# Fitting a minibinder to the loops of an OmpA family protein

A leucine sits just past a pair of prolines in one loop of our target, an OmpA family protein from a Paracoccaceae bacterium. Acidic residues lie to one side of this greasy stretch, and the starting design, an 84-residue minibinder, lays two helices against it.

The target: MRTETFSDGSTRTFVTRADGVQIVTIRDAFGQVQRRTRIDADGRAVVLIDDTRRFEPIDVTTLPRPTASDLAYRDATNLADLRKVLKAAEARDLGRSFSLNQVREYQEVRDLAPEINLDNITFQTNSAAIQPSEAEQLREIGLLMVDYIAENPREVFLIEGYTDAIGDESYNLLLSDRRAETVALALSEYFGVRGENMVVQGYGERFPLVPTLEAERLNRRVAVRRITGLIQPR

The starting binder: SEEEKKKEEKKEKKIKRIIDMLRYKLGYNLSIDDLEEIIKNAKKLIKKMDKKYPDLKEELEKLLKRLEEQYEEKKEEEKKEKKQ

The two are predicted to dock like this:
Amino acid sequence: MRTETFSDGSTRTFVTRADGVQIVTIRDAFGQVQRRTRIDADGRAVVLIDDTRRFEPIDVTTLPRPTASDLAYRDATNLADLRKVLKAAEARDLGRSFSLNQVREYQEVRDLAPEINLDNITFQTNSAAIQPSEAEQLREIGLLMVDYIAENPREVFLIEGYTDAIGDESYNLLLSDRRAETVALALSEYFGVRGENMVVQGYGERFPLVPTLEAERLNRRVAVRRITGLIQPR
Amino acid sequence: SEEEKKKEEKKEKKIKRIIDMLRYKLGYNLSIDDLEEIIKNAKKLIKKMDKKYPDLKEELEKLLKRLEEQYEEKKEEEKKEKKQ
């Protein structure tokens, strides 16, 4: 891995794999991904994320209300339900695309792509670890992600981490990042989901599914969204 | 004490976050099952507030009433659909 640092604090990182594929990522001074490009061994480039383009500001009053069922209260582990949710992510012609930063920052934008709750993964308090048997629970979603990426190498999936309201907010933000990272790593190592097609984001105790300040298993979760339809040009 | 004031401020911030989330959820097309779970937990939070945070409790009670109205509307729609 090679990293170049620029005077404005932004970075450019080069990761070269054994098969000759190169992943080039540009981050701003705050560490947020601005551009991610996959370069094949042949030198062909595919731009996966490009927040350097011009995007209209978010006006939440102009966005459609989410119409998809909140699958966060359901165990969507069977193949038919997962296909339905991933297909629903294609559903809307909004007349615009969004930056990755807008998707990360605005729940109103994220919720335009349905959430798949991975509630079969049980996290212990203060832990981001999962057992190999729990990683097997990712098989169906992982295989579907591989299929989508095989059909369109520009697919992007957001892996979201969350905690309940117990404990320190700053620590919970860090823990949620690690939970999402663990799931993304499991998807890559166990099922071959390409890492460049995934984005990890922790939210800590923000955006609970269940409106409680108590310990709540449903709020201690990792979720997946197919955000390709939000961030790619029409 | 200063410690108790900070603890109450952190709890107040967390309650405001729940209220904001409920307000956001009112704009959703929620399922009956989702509404039942949300309503149940909002009622629990109201009880635990007792006589603390009266302005936030009033906001939460208003949101609960609106959620219950949404729930009743969905129950009526489901009933009509099953009657053919």

Every structure here is a computed model, and every change in binding comes from prediction, not from experiment.

That leucine is the target's Leu213, and the prolines are Pro208 and Pro211. The binder's first helix runs past them, from the target's Glu169 and Glu205 toward its Asp111. A binder loop then passes the target's Pro66, and the second helix returns to Leu213. Binder residues discussed here are all numbered below 50, and target residues above 60.

In each round, a script makes one or more replacements in the template, the best design so far, and the variant is compared with it.

## Round 1: position 14

The replacement p.Lys14Leu, in the first helix, is predicted to be harmful. The lysine hydrogen-bonds to the target backbone at Ala165 and Gly167, forms a salt bridge with Glu205 and rests against Leu213. Leucine offers only nonpolar contact, with Ala165 and Leu213. The binder's Lys10 takes over the polar bonds, but apparently that is not enough, and Met21 loses its contact with the target's Pro208.

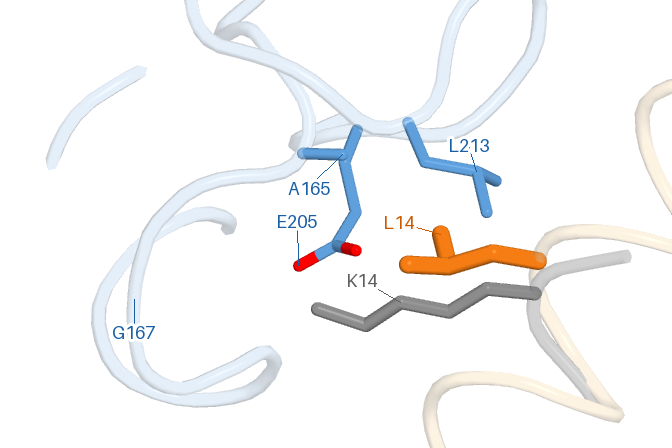
The binder's p.Lys14Leu beside Ala165, Gly167, Glu205 and Leu213, with the old side chain gray, the new one orange and the target blue. Here and below, any dashes link polar atoms that lie close in one sampled model; the text goes by what most predictions agree on, which may be fewer bonds.

## Round 2: positions 21, 28 and 29

Together, p.Met21His, p.Tyr28Lys and p.Asn29Asp are expected to hurt. His21 keeps methionine's contact with the target's Pro208, hydrogen-bonds to its backbone and reaches Phe207. In the binder loop, Lys28 turns tyrosine's hydrogen bond with Asp111 into a salt bridge, trading Pro66 for Leu71 and a backbone bond to Arg65. Asp29 only grazes the target. These contacts look reasonable and leave the loss unexplained.

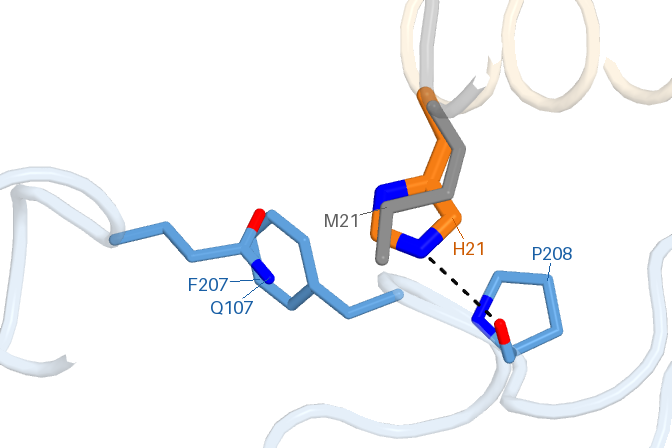
The binder's p.Met21His near the target's Gln107, Phe207 and Pro208.

## Round 3: position 25

Binding is predicted to hold steady with p.Lys25Phe. This first-helix position gives up a salt bridge with the target's Asp70 and lays a ring on Pro211, while the binder's Asn41 comes away from Val210 and Pro211. Gains and losses may simply cancel. The template stays as it is.

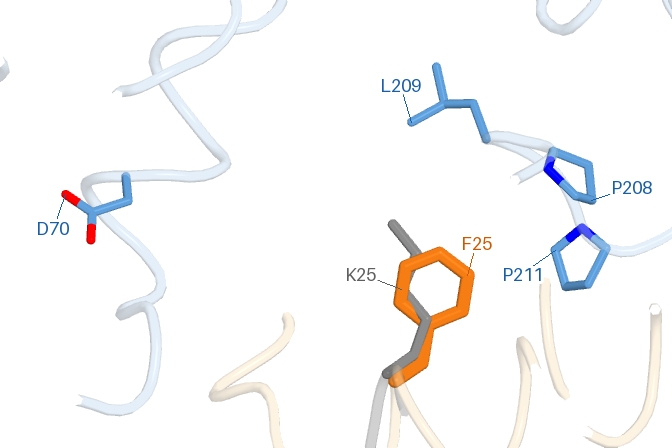
The binder's p.Lys25Phe with the target's Asp70, Pro208, Leu209 and Pro211.

## Round 4: position 24

Near the end of the first helix, p.Tyr24Lys is expected to hurt. Tyrosine lies across the target's Gln107, Glu108 and Asp111 and hydrogen-bonds to the last of these. Lysine engages only Glu108. Even on this acidic patch, a salt bridge seems a poor substitute for a well-fitted ring.

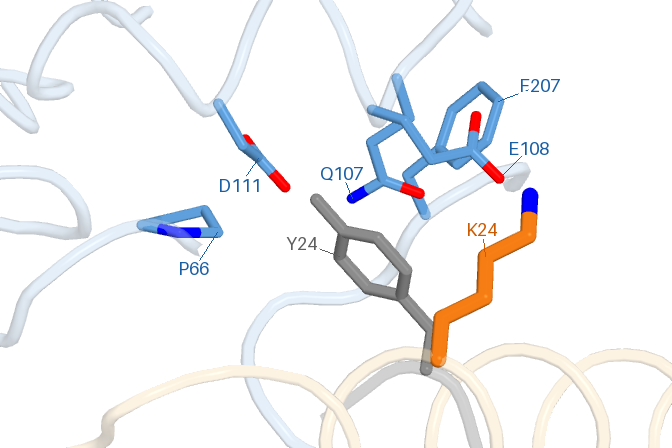
The binder's p.Tyr24Lys with the target's Gln107, Glu108 and Asp111.

## Round 5: position 18

The prediction for p.Ile18Asp is that it is very harmful. Isoleucine sits midway along the first helix, against the target's Pro211 and Leu213, and with aspartate there the model finds no reliable way to dock the binder. The likely cost is stripping water from a carboxylate and pressing it onto a surface that offers it no partner.

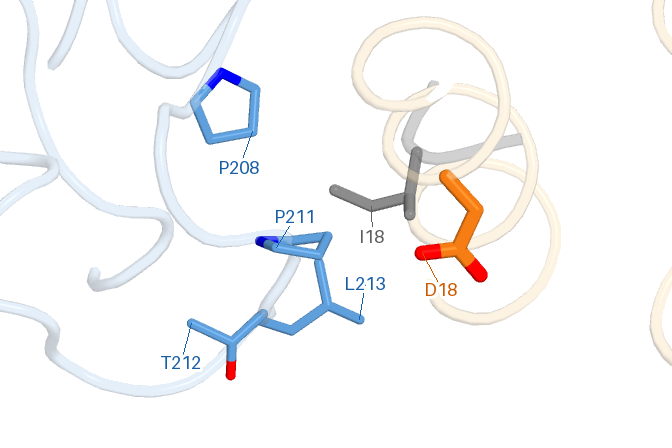
The binder's p.Ile18Asp with the target's Pro208, Pro211, Thr212 and Leu213.

## Round 6: positions 18, 22 and 28

The combination of p.Ile18Leu, p.Leu22Ser and p.Tyr28Phe is predicted to be harmless, though no improvement. Leu18 still covers the target's Pro211 and Leu213 and adds Thr212, consistent with a need for a nonpolar side chain. Ser22 all but lets go of Pro211. Phe28 cannot hydrogen-bond to Asp111, but touches it along with Pro66 and Leu71. None of these is carried forward.

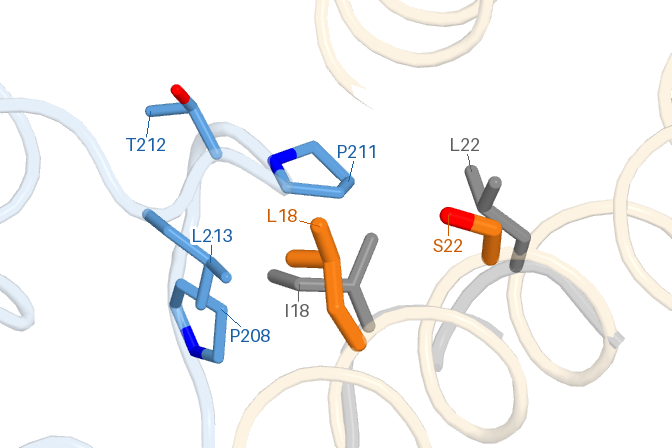
The binder's p.Ile18Leu and p.Leu22Ser along the target's Pro208, Pro211, Thr212 and Leu213.

## Round 7: position 28

On its own, p.Tyr28Asp is also predicted to be harmless, and the template is unchanged. The loop residue loses its contact with the target's Pro66 and its hydrogen bond to Asp111, and pairs with Arg65 instead. The binder's Tyr24 and Lys25 pick up new backbone bonds. Unlike the tyrosine at 24, this one appears replaceable.

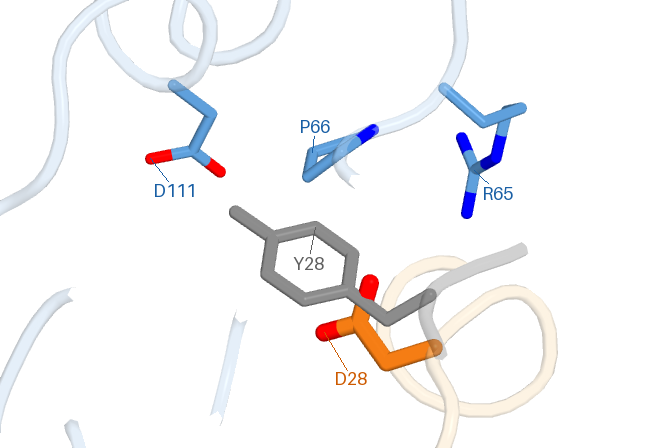
The binder's p.Tyr28Asp with the target's Arg65, Pro66 and Asp111.

## Round 8: position 24

The larger ring of p.Tyr24Trp is predicted to be harmful. Tryptophan keeps a hydrogen bond to the target's Asp111 and still lies on Gln107 and Glu108, but its packing shifts from Asp111 to Arg65. So little is lost that the contacts give no clear reason. With lysine also disfavored, tyrosine's particular shape may be what counts.

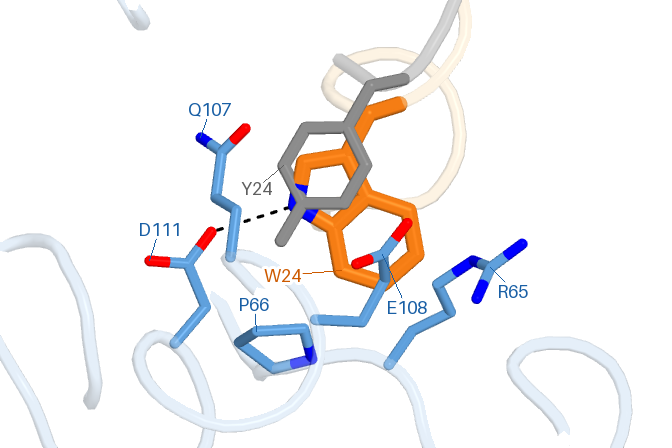
The binder's p.Tyr24Trp with the target's Arg65, Gln107, Glu108 and Asp111.

## Round 9: positions 11, 14 and 22

Made together in the first helix, p.Lys11Arg, p.Lys14Val and p.Leu22Ala are expected to hurt badly. Arg11, like the lysine before it, only brushes the target's Leu213, and Ala22 no longer holds Pro211. Val14 touches Ala165 and Leu213 but cannot make lysine's polar bonds, which again pass to the binder's Lys10. The echo of round 1 makes position 14 a suspect, though the blame may be shared.

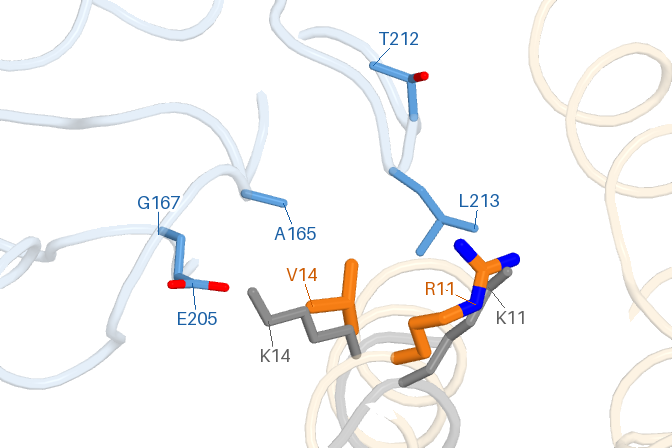
The binder's p.Lys14Val and p.Lys11Arg near the target's Ala165, Gly167, Glu205 and Leu213.

## Round 10: position 17

The replacement p.Arg17Thr is predicted to be helpful. Arginine forms salt bridges with the target's Glu169 and Glu205, whereas threonine hardly reaches Glu205, Arg206 or Pro208. The binder's Lys13 now settles against Glu169, and Lys14 slips off Leu213.

Lost salt bridges do not explain a gain. One possibility is that Lys13 and Lys14 already serve these glutamates, so that another long cation on the same face of the helix mostly adds crowding and repulsion. Thr17 joins the template.

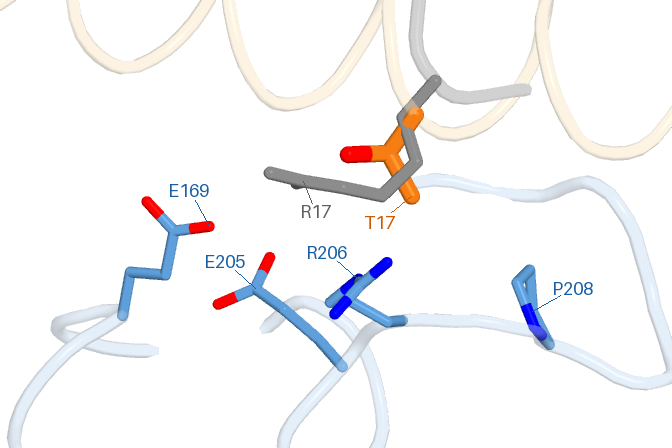
The binder's p.Arg17Thr with the target's Glu169, Glu205, Arg206 and Pro208.

## Round 11: positions 14, 22 and 27

The set p.Lys14Glu, p.Leu22Gln and p.Gly27Asp is predicted to be very harmful, and no trustworthy complex emerges. In the template, Lys14 pairs with the target's Glu205, Leu22 rests on Pro211 and Gly27 skims Arg65. Glutamate at 14 would face a like charge and have no hydrogen to donate to the backbone at Ala165 and Gly167. That is a plausible cause, but the other replacements may contribute.

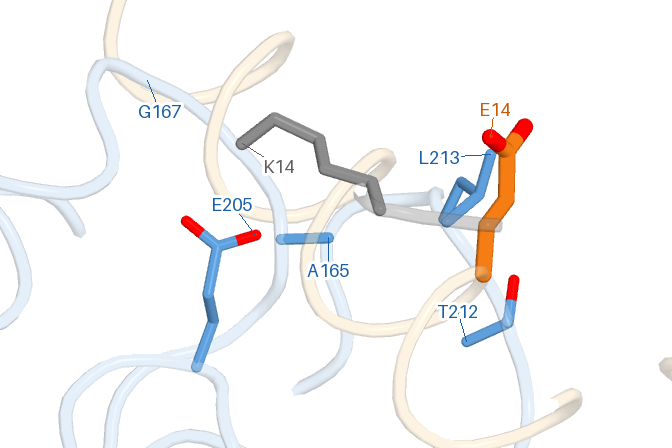
The binder's p.Lys14Glu, laid onto the earlier design's pose, with the target's Ala165, Gly167, Glu205 and Leu213.

## Round 12: positions 13, 29 and 45

As a group, p.Lys13Arg, p.Asn29Asp and p.Leu45Phe are expected to help. Arg13 preserves the salt bridge with the target's Glu169, and Phe45 puts a broader side chain against Leu213 from the second helix. Asp29 makes a backbone-to-backbone hydrogen bond with Pro66, which asparagine scarcely touched. The binder's Lys14 also regains Leu213, and Ile18 reaches Thr212.

The fit seems snugger overall, but no single replacement can claim the credit, and Asp29 was also part of the loss in round 2. All three enter the template.

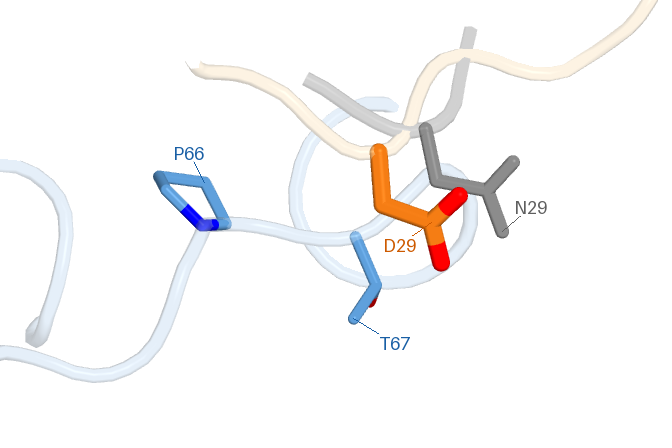
The binder's p.Asn29Asp beside the target's Pro66 and Thr67.

## Round 13: position 21

The single replacement p.Met21Tyr is expected to hurt a great deal. Methionine lies on the target's Pro208 and Pro211. Tyrosine keeps these and adds packing and a hydrogen bond at Leu209. Elsewhere, however, the binder's Leu22 leaves Pro211, Tyr28 leaves Leu71, and Asp29 loses its bond to Pro66. A rigid ring may prop the binder away where flexible methionine fits, a reading that would also suit the histidine of round 2.

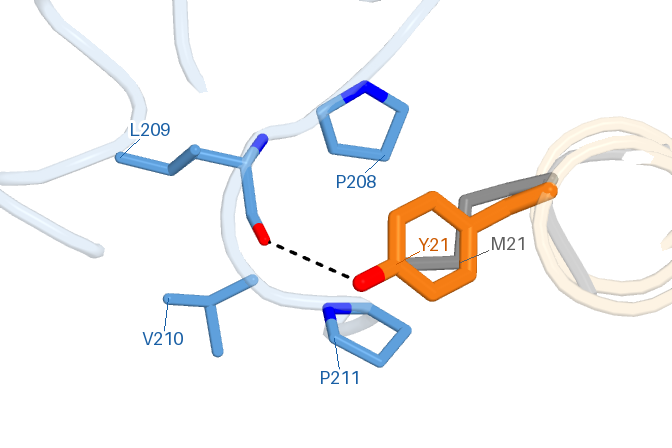
The binder's p.Met21Tyr with the target's Pro208, Leu209, Val210 and Pro211.

## Round 14: positions 10, 26 and 29

Combining p.Lys10Arg, p.Leu26Gln and p.Asp29Glu is predicted to be harmless, with nothing gained or kept. Arg10 drops lysine's salt bridge with the target's Asp168, and position 26 remains at the fringe of Arg65. Glu29 keeps the backbone bond to Pro66 and adds one to Ala68. Such bonds use main-chain atoms, which may be why a different side chain is tolerated.

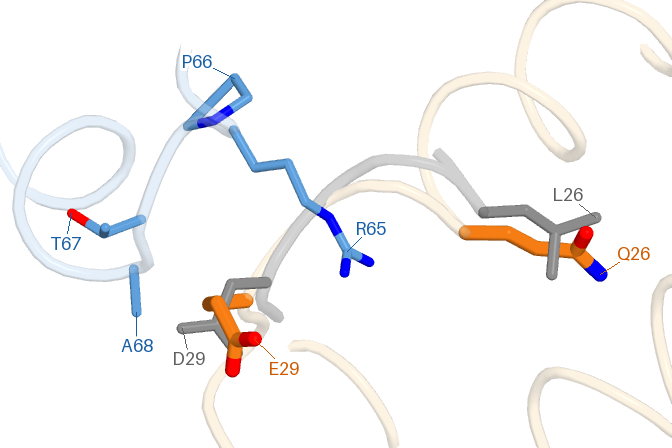
The binder's p.Asp29Glu and p.Leu26Gln near the target's Arg65, Pro66, Thr67 and Ala68.

## Round 15: position 13

With p.Arg13His, predicted binding is about the same. Histidine, shorter and mostly uncharged, gives up the salt bridge with the target's Glu169, and the binder's Asp29 loses its bond to Pro66. Neither contact appears essential. The template retains arginine.

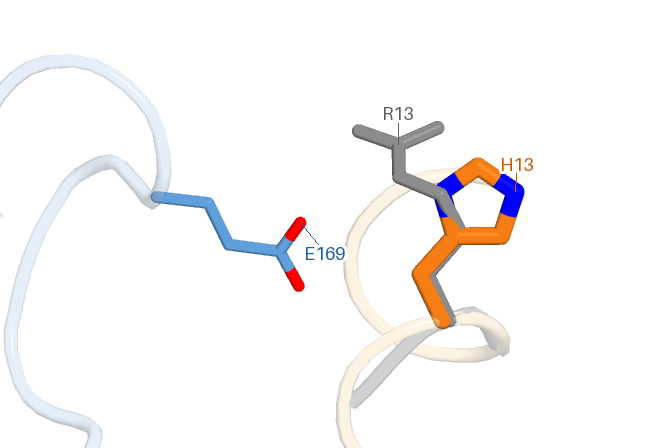
The binder's p.Arg13His opposite the target's Glu169.

## Round 16: position 31

In the binder loop, p.Ser31Glu is expected neither to help nor to hurt. Serine and glutamate alike make only glancing contact with the target's Ala68, so the new charge probably stays in water. Serine remains.

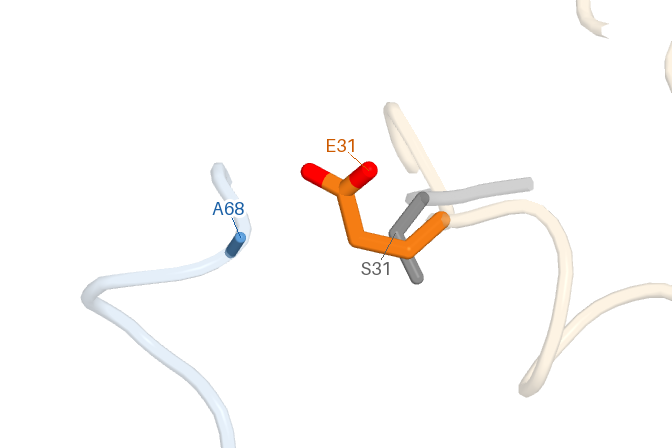
The binder's p.Ser31Glu near the target's Ala68.

## Round 17: position 14

Made alone, p.Lys14Ile is predicted to be very harmful, leaving the model without a dependable binding pose. The template's lysine runs along the target's Glu169, Glu205 and Leu213, and its amino group bonds to Glu205 and the backbone at Ala165 and Gly167. Isoleucine has neither the reach nor the charge. Every variant that removes this lysine fares worse, which suggests that it anchors the helix.

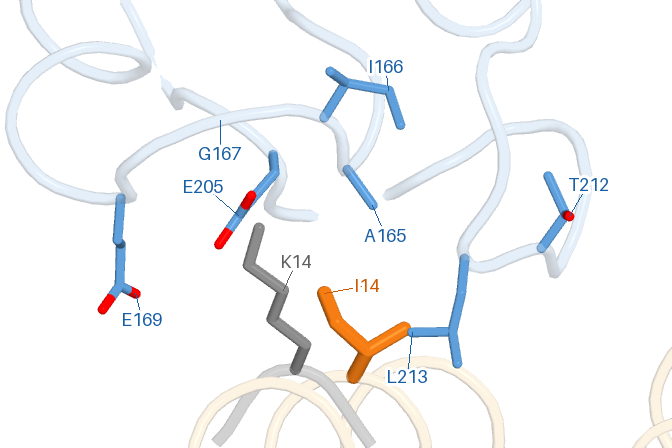
The binder's p.Lys14Ile with the target's Ala165, Gly167, Glu169, Glu205 and Leu213.

## Round 18: position 28

The replacement p.Tyr28Val is expected to help. Valine keeps tyrosine's contacts with the target's Pro66 and Leu71 and adds Thr67. It gives up the hydrogen bond to Asp111, which rounds 6 and 7 suggested was dispensable, and the binder's Tyr24 loses a bond to the Gln107 backbone. A compact nonpolar side chain may nestle here better than a ring or a charged group. Val28 goes into the template.

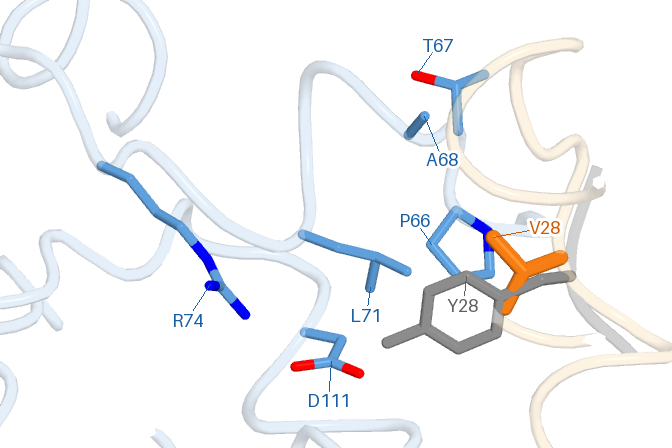
The binder's p.Tyr28Val with the target's Pro66, Thr67, Leu71 and Asp111.

## What this target wants

The best design carries p.Lys13Arg, p.Arg17Thr, p.Tyr28Val, p.Asn29Asp and p.Leu45Phe. It is predicted to bind far better than the starting design, and its interface is modelled with confidence.

Its sequence: SEEEKKKEEKKERKIKTIIDMLRYKLGVDLSIDDLEEIIKNAKKFIKKMDKKYPDLKEELEKLLKRLEEQYEEKKEEEKKEKKQ

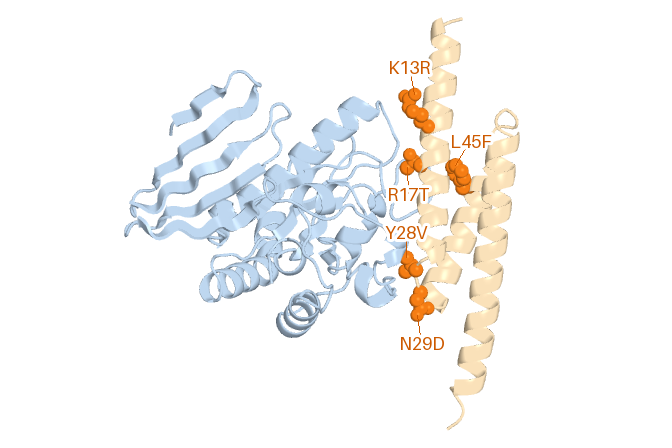
The whole final complex, with the target pale blue, the binder pale orange and the side chains that differ from the start as orange spheres.

The predictions favor three anchors on the binder's first helix. Position 14 calls for lysine, reaching the target's Glu205 and the backbone at Ala165 and Gly167. Position 18 needs a nonpolar side chain, such as isoleucine or probably leucine, on Pro211 and Leu213. Position 24 prefers tyrosine, lying across Gln107, Glu108 and Asp111.

Around these, the models favor modest side chains: flexible methionine at 21 over the target's prolines, threonine in place of arginine at 17, and valine at 28 against Pro66, Thr67 and Leu71. Asp29 at the target's backbone and Phe45 on Leu213 are supported only as part of a group with Arg13. Binder positions 13, 25 and 31 look more forgiving.

What the predictions disfavor is removing Lys14, putting an acid at 18, forcing a bulky ring into 21, or exchanging Tyr24 for lysine or tryptophan. Acidic as this site is, its salt bridges are not equally valuable: the one from Lys14 belongs to an apparent anchor, while those from positions 13, 17 and 25 can each be given up with no predicted loss of binding.